# A nanobody against a FeoA family protein

The target is a FeoA family protein from Coriobacteriia: MSKLSDAATGDVAVISGVEGDARFVGRVTSIGLTVGCEVQVLQNVRKRPVLVYGRDSVIAVDAEDCARIDVQVRS

The starting nanobody, numbered sequentially along its chain: QLQLVESGGGLVQAGGSLRLSCTASGSSDWMGWFRQGPGKEREFVASIYVEDGSTYYVDSVKGRFTISRDNAKNTLYLQMNSLKSEDTAVYYCAANADLRNYNGFHWGKGTRVTVSS

Predicted structure:
Amino acid sequence: MSKLSDAATGDVAVISGVEGDARFVGRVTSIGLTVGCEVQVLQNVRKRPVLVYGRDSVIAVDAEDCARIDVQVRS
Amino acid sequence: QLQLVESGGGLVQAGGSLRLSCTASGSSDWMGWFRQGPGKEREFVASIYVEDGSTYYVDSVKGRFTISRDNAKNTLYLQMNSLKSEDTAVYYCAANADLRNYNGFHWGKGTRVTVSS
Repeated sequence: MSKLSDAATGDVAVISGVEGDARFVGRVTSIGLTVGCEVQVLQNVRKRPVLVYGRDSVIAVDAEDCARIDVQVRS
Repeated sequence: QLQLVESGGGLVQAGGSLRLSCTASGSSDWMGWFRQGPGKEREFVASIYVEDGSTYYVDSVKGRFTISRDNAKNTLYLQMNSLKSEDTAVYYCAANADLRNYNGFHWGKGTRVTVSS
């Protein structure tokens, strides 16, 4: 079980869950991070949002949000 | 709204170099290059974080490609050296004016790079 915050730069990960209240789940969903969505981690470095590529878009996800998003990292 | 115009593509021999340019019509938080080879899905190549200039590269181009940006001209560059036939693709400039806003992401029309052996 991994969090998006634990994924390394270059990893491909599939969203497996979003932990939070309805407001948080709604916000994460509105930026395109839904269960089953495949993303590529373009950048995960200290003190910066995680940048992901999915659905032909690049978005930044705050570290706090990434810690609440469950992923399955592919090798 | 945000417009991206690429240039610099062409035919080049393996081992050669090309420099791609992309001029943006406005400011962005993030800019990058993607490419799509024949019969393949579009893939990430390199990006630059506009705020501090930090760069990231896919492993297959690391050491051969250099991304850079001229902030005064809102122009993104990709210097491609030691080109291989595998680098043949349409190269797309991409930018996100607001990284937290899905609708802020934009693609250019692409510029074709062909690497002959």

All structures and outcomes here are computed predictions rather than measurements.

## The binder's long loop and the target's V58–A60 strand

The first mutant combines L99G, R100A and F105V. Binder L99 forms a backbone hydrogen bond with target A60, R100 pairs with target D62, and F105 lies against target D56, S57 and V58. When these substitutions are introduced, the predicted complex is weaker. The binder shifts, positions 99 and 100 disengage, and V105 keeps only target V58. The loop's lost hold probably matters, though no single substitution can be blamed.

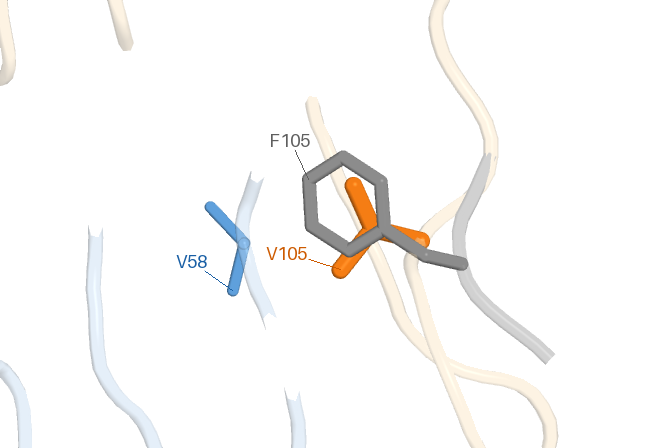
F105V beside target V58, with the old binder laid onto the new pose, the old side chain gray, the new one orange and the target blue. Each close-up shows one of several predicted models, with close polar atoms joined by dashes; the description keeps to bonds found in a majority of the models.

Y102G removes a binder ring that rests on target S57 and I59. Should the binder carry it, its predicted affinity will hold about steady. Glycine only grazes those residues, while binder L99 gains target L51, suggesting that the ring adds little in this pose.

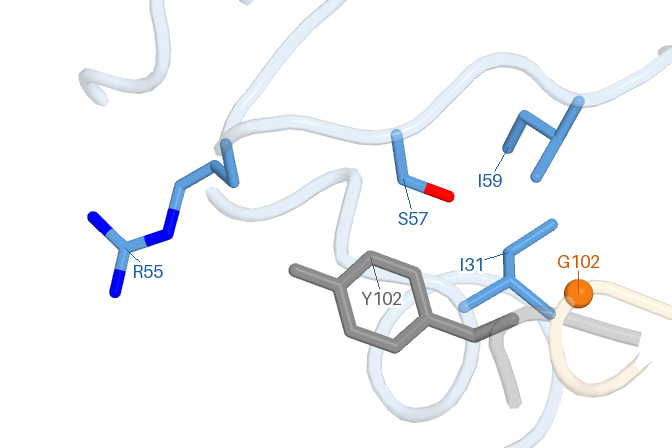
Y102G with target I31, R55, S57 and I59.

Y56F, L99R and F105I alter binder residues that touch target T9 and Q43, A60, and D56 through V58, respectively. Adding them should make binding weaker. The mutant cannot be placed reliably on the target, so contacts offer no explanation.

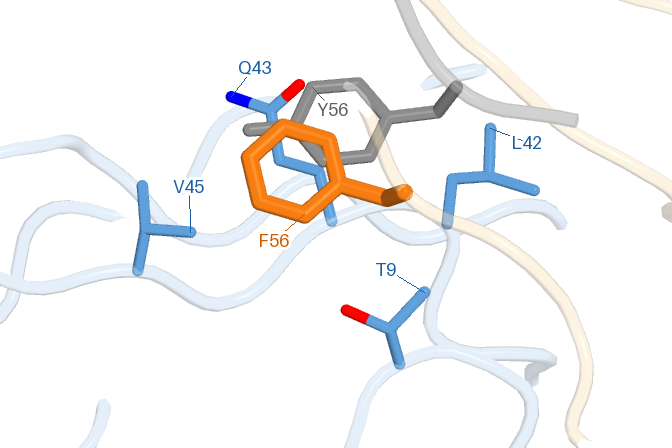
Y56F with target T9, L42, Q43 and V45.

W30S, D52W and Y102E replace a ring on target V58, a salt bridge to target R48, and the ring on target S57 and I59. This mutant should bind far less tightly than the running best, still the starting design. Its placement is also uncertain, and the three effects cannot be separated.

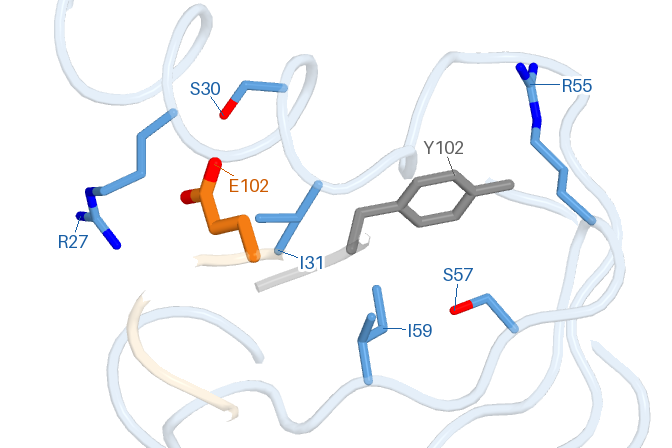
Y102E laid onto the earlier pose, near target R27, I31, S57 and I59.

N101S changes a loop residue with no lasting target contact. When it is introduced, the modelled complex is about as tight as before. Serine finds no partner either, which probably explains the indifference, although binder W30 picks up target L51.

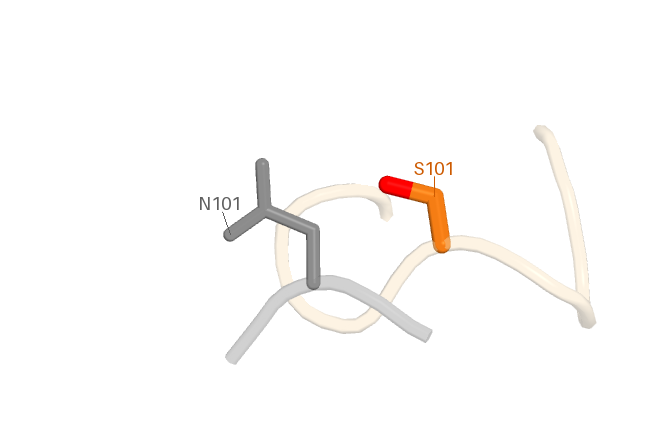
N101S, with no target residue close enough to draw.

## Around target R48, L51 and V58

S54D places an acid where the binder's serine only brushes target R48. Should the binder carry it, its computed affinity will stay much the same. D54 forms a salt bridge with that arginine, while binder F105 loses target D56. Binder D52 already pairs with the same arginine, so a second acid may add little.

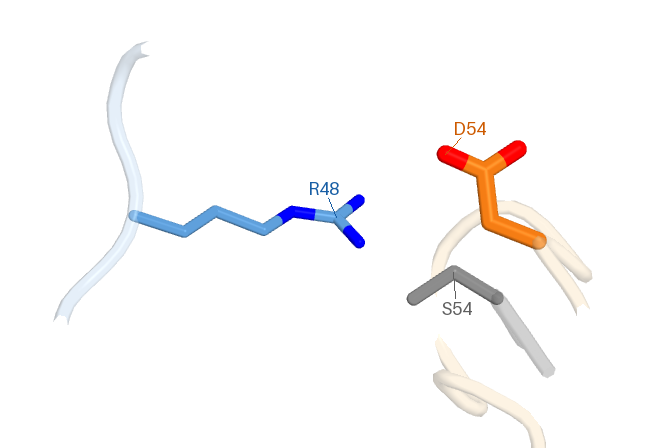
S54D with target R48.

N96D replaces a binder amide that hydrogen-bonds to the backbone of target V58. Adding it should weaken binding. The bond disappears, D96 only skims target A60, and binder Y49 and W107 lose target L51 and Y53, respectively. Aspartate's side chain cannot donate a hydrogen bond, and its charge probably suits these hydrophobic surroundings poorly.

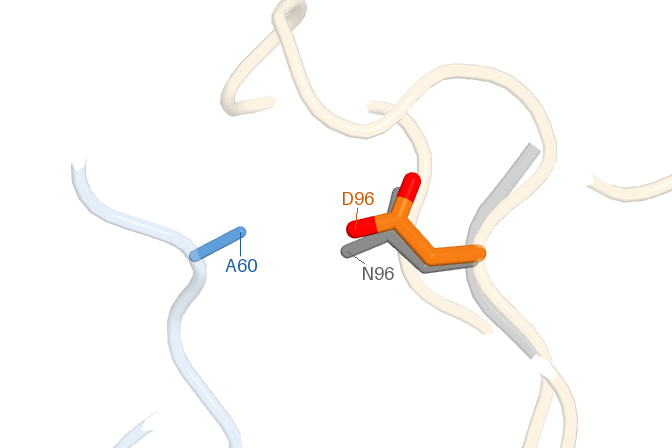
N96D with target A60, the old binder laid onto the new pose.

Y49Q exchanges a binder ring lying on target R48 and L51 for a flexible amide. The mutant should bind about as well as the running best. Glutamine hydrogen-bonds to target Q43 and R48, and binder R42 engages target Y53 and D56, but binder L99 loses its backbone bond to target A60. Gains and losses plausibly cancel, and the starting design is retained.

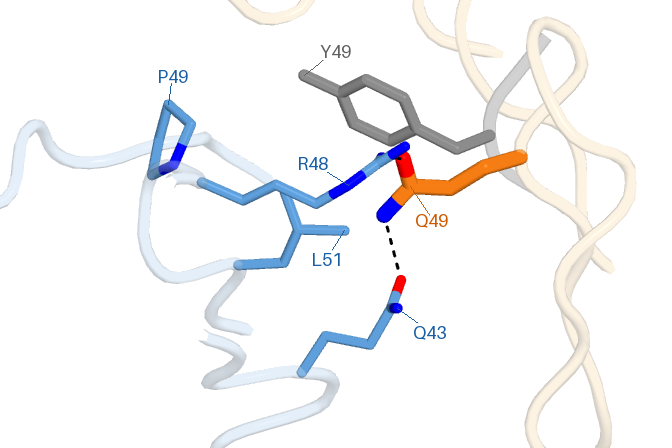
Y49Q with target Q43, R48, P49 and L51.

The next mutant carries S28T, N103S and F105V. Binder S28 and N103 have no stable partners, whereas F105 covers target D56 through V58. When the three are introduced, the predicted complex is tighter, and this becomes the running best.

The binder settles into a different pose. S103 pairs backbone to backbone with target A60, V105 rests on target V58, and T28 remains unengaged. Binder W30 moves from target V58 to L42 and L51, while binder N96 gives up its hydrogen bond. The loop may fit the target strand better this way, but no substitution can be credited alone.

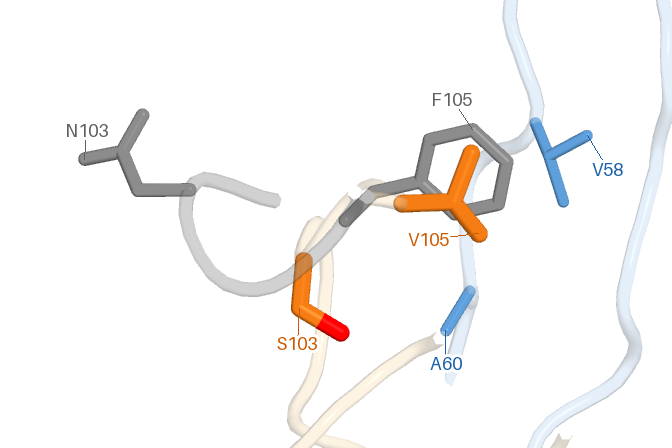
F105V and N103S with target V58 and A60, the old binder laid onto the new pose.

## The polar patches at target D62 and R48

R100W replaces a binder arginine that now only grazes target A60. Should the binder carry it, its predicted affinity will fall. Tryptophan lies against target P49 and D62, but neighbouring binder N101 loses the hydrogen bonds it makes in this pose to the target's D62 backbone and to D65. The bulky ring seems to displace interactions worth more than its own.

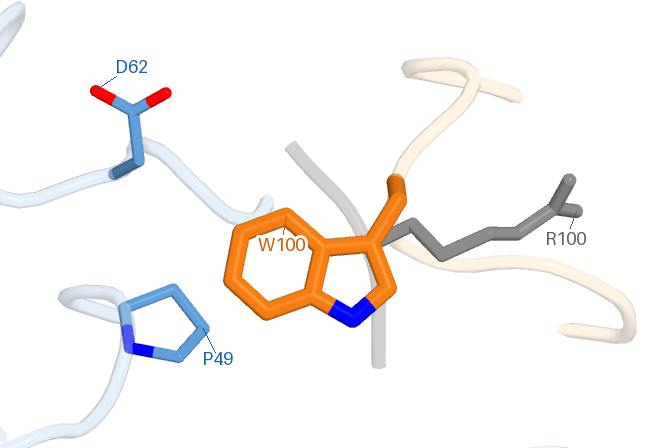
R100W with target P49 and D62.

E51Q and D52W remove two binder acids paired with target R48, and the accompanying Y56T removes a ring from target T9 and G10. Adding the three should make binding weaker. Q51 disengages, W52 leans on the arginine, and T56 scarcely reaches the target. Losing both salt bridges is a likely cause, though the lost ring may share the blame.

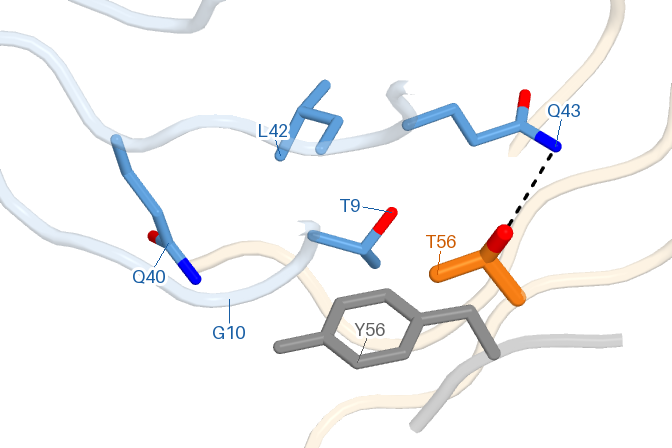
Y56T with target T9, G10, L42 and Q43.

## Where the target's helices meet its strands

Y102G returns in a new setting. The binder's tyrosine now nestles against target R27, I31 and V61, hydrogen-bonds to target R27 and D65, and pairs its backbone with target A60. The mutant should bind less tightly than the running best. Only the backbone bond survives. A side chain that is dispensable in the starting pose appears to matter once both its ring and its hydroxyl have partners.

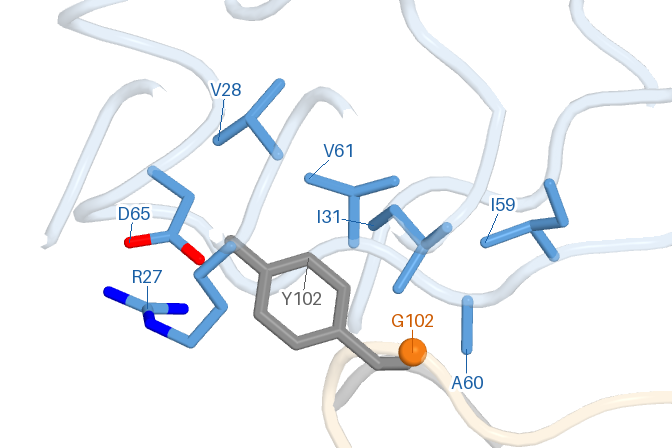
Y102G with target R27, I31, A60, V61 and D65.

Y56L, Y102S and S103I change the ring on target T9 and G10, the ring against the target helices, and the serine bonded to target A60. When they are introduced, the modelled complex is far weaker. L56 touches target T9 and L42, S102 hardly makes contact, and I103 meets target I31. Both backbone bonds to target A60 vanish, as do the bonds of binder N101, suggesting that the loop has come unseated.

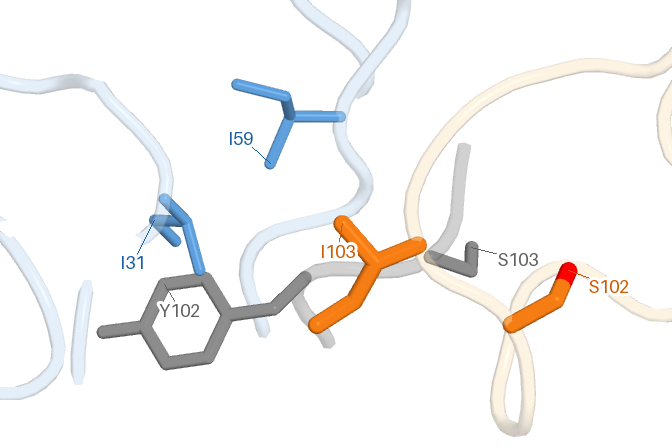
Y102S and S103I with target I31 and I59, the old binder laid onto the new pose.

D98E lengthens a binder acid that has no persistent target contact. Should the binder carry it, its predicted affinity will rise, and the substitution joins the running best. Glutamate has no steady partner either, so the contacts do not explain the gain.

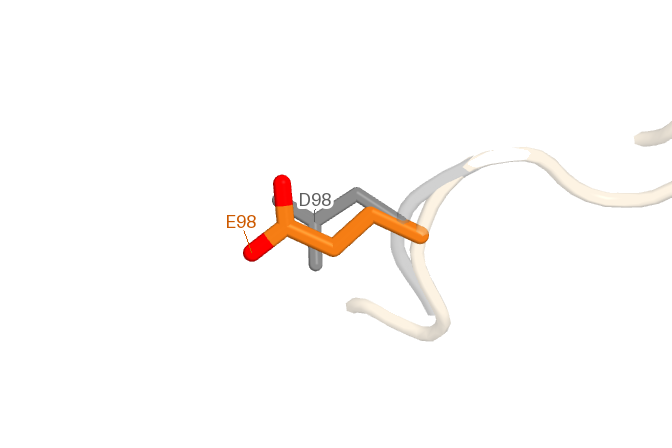
D98E, with no target residue near enough to show.

N101S, S103D and V105F come together. Binder N101 bonds to target D62 and D65, S103 bonds to target A60, and V105 touches target V58. Adding these substitutions should make binding much weaker. The pose shifts, S101 and D103 lose contact, and binder Y102 loses its backbone bond, although F105 still reaches target V58. The shorter side chain, added charge and extra bulk could each disturb the loop.

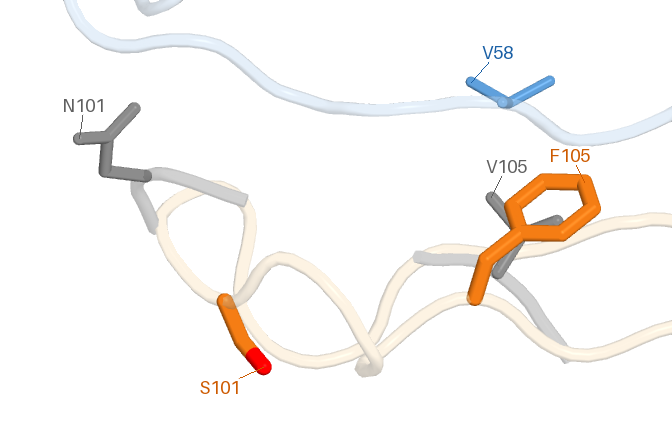
N101S and V105F with target V58, the old binder laid onto the new pose.

N96I puts a hydrophobic side chain where the binder's asparagine no longer has a regular partner. The mutant should bind more tightly than the running best, and takes its place. Isoleucine lightly touches target L51 and V58, binder W30 gains a hydrogen bond to target Q43, and binder L99 leaves target L51. Together with N96D in the earlier pose, this suggests a site that prefers a nonpolar group, which is cheaper to withdraw from water.

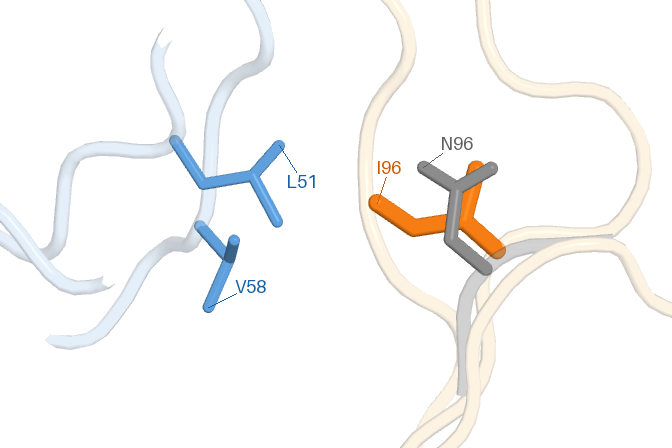
N96I with target L51 and V58.

S103D, now alone, replaces the binder serine whose backbone pairs with target A60. When it is introduced, the predicted complex is far weaker. The backbone bond persists, while binder E51 loses its salt bridge to target R48. That hardly accounts for so large an effect. Aspartate may be costly to bury here, or may be repelled by target D62 and D65.

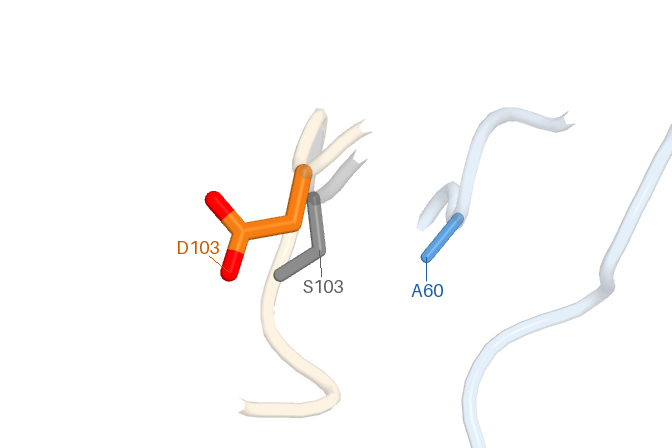
S103D with target A60.

## The interface as a whole

The best design carries S28T, N96I, D98E, N103S and F105V, and is predicted to bind far more tightly than the start: QLQLVESGGGLVQAGGSLRLSCTASGSTDWMGWFRQGPGKEREFVASIYVEDGSTYYVDSVKGRFTISRDNAKNTLYLQMNSLKSEDTAVYYCAAIAELRNYSGVHWGKGTRVTVSS

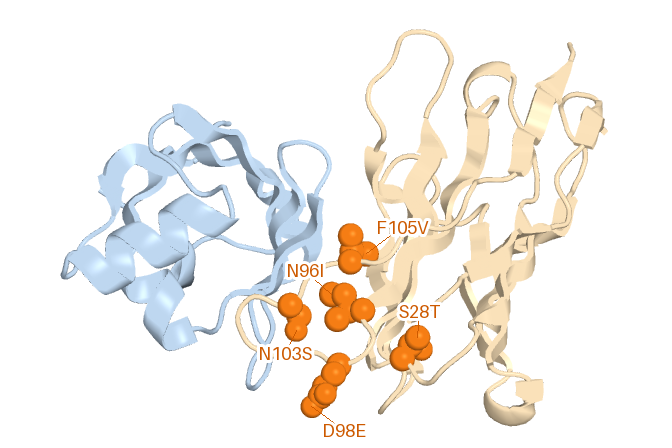
The final complex, with the target pale blue, the binder pale orange and the side chains that differ from the start as orange spheres.

The predictions favor a binder loop that pairs with target A60 through the backbones of positions 102 and 103. In that pose they favor tyrosine at 102, against target R27, I31 and V61, and asparagine at 101, bonding to target D62 and D65. Small, neutral serine suits 103, and isoleucine suits 96. Valine at 105 covers target V58, though its own contribution is never isolated, and glutamate at 98 helps for no visible reason.

Around the loop, the favored design sets acidic E51 and D52 against target R48, and R42 against target D56. The binder's aromatic W30, F34, F44 and W107 cover the target's L42, L51, Y53 and V58, while binder Y49 and Y56 rest on target Q43.

The predictions disfavor aspartate at binder position 96 or 103, tryptophan at 100, loss of the seated ring at 102, and combinations that strip the acids from target R48. They also give little reason to add a contact that comes at the expense of existing ones.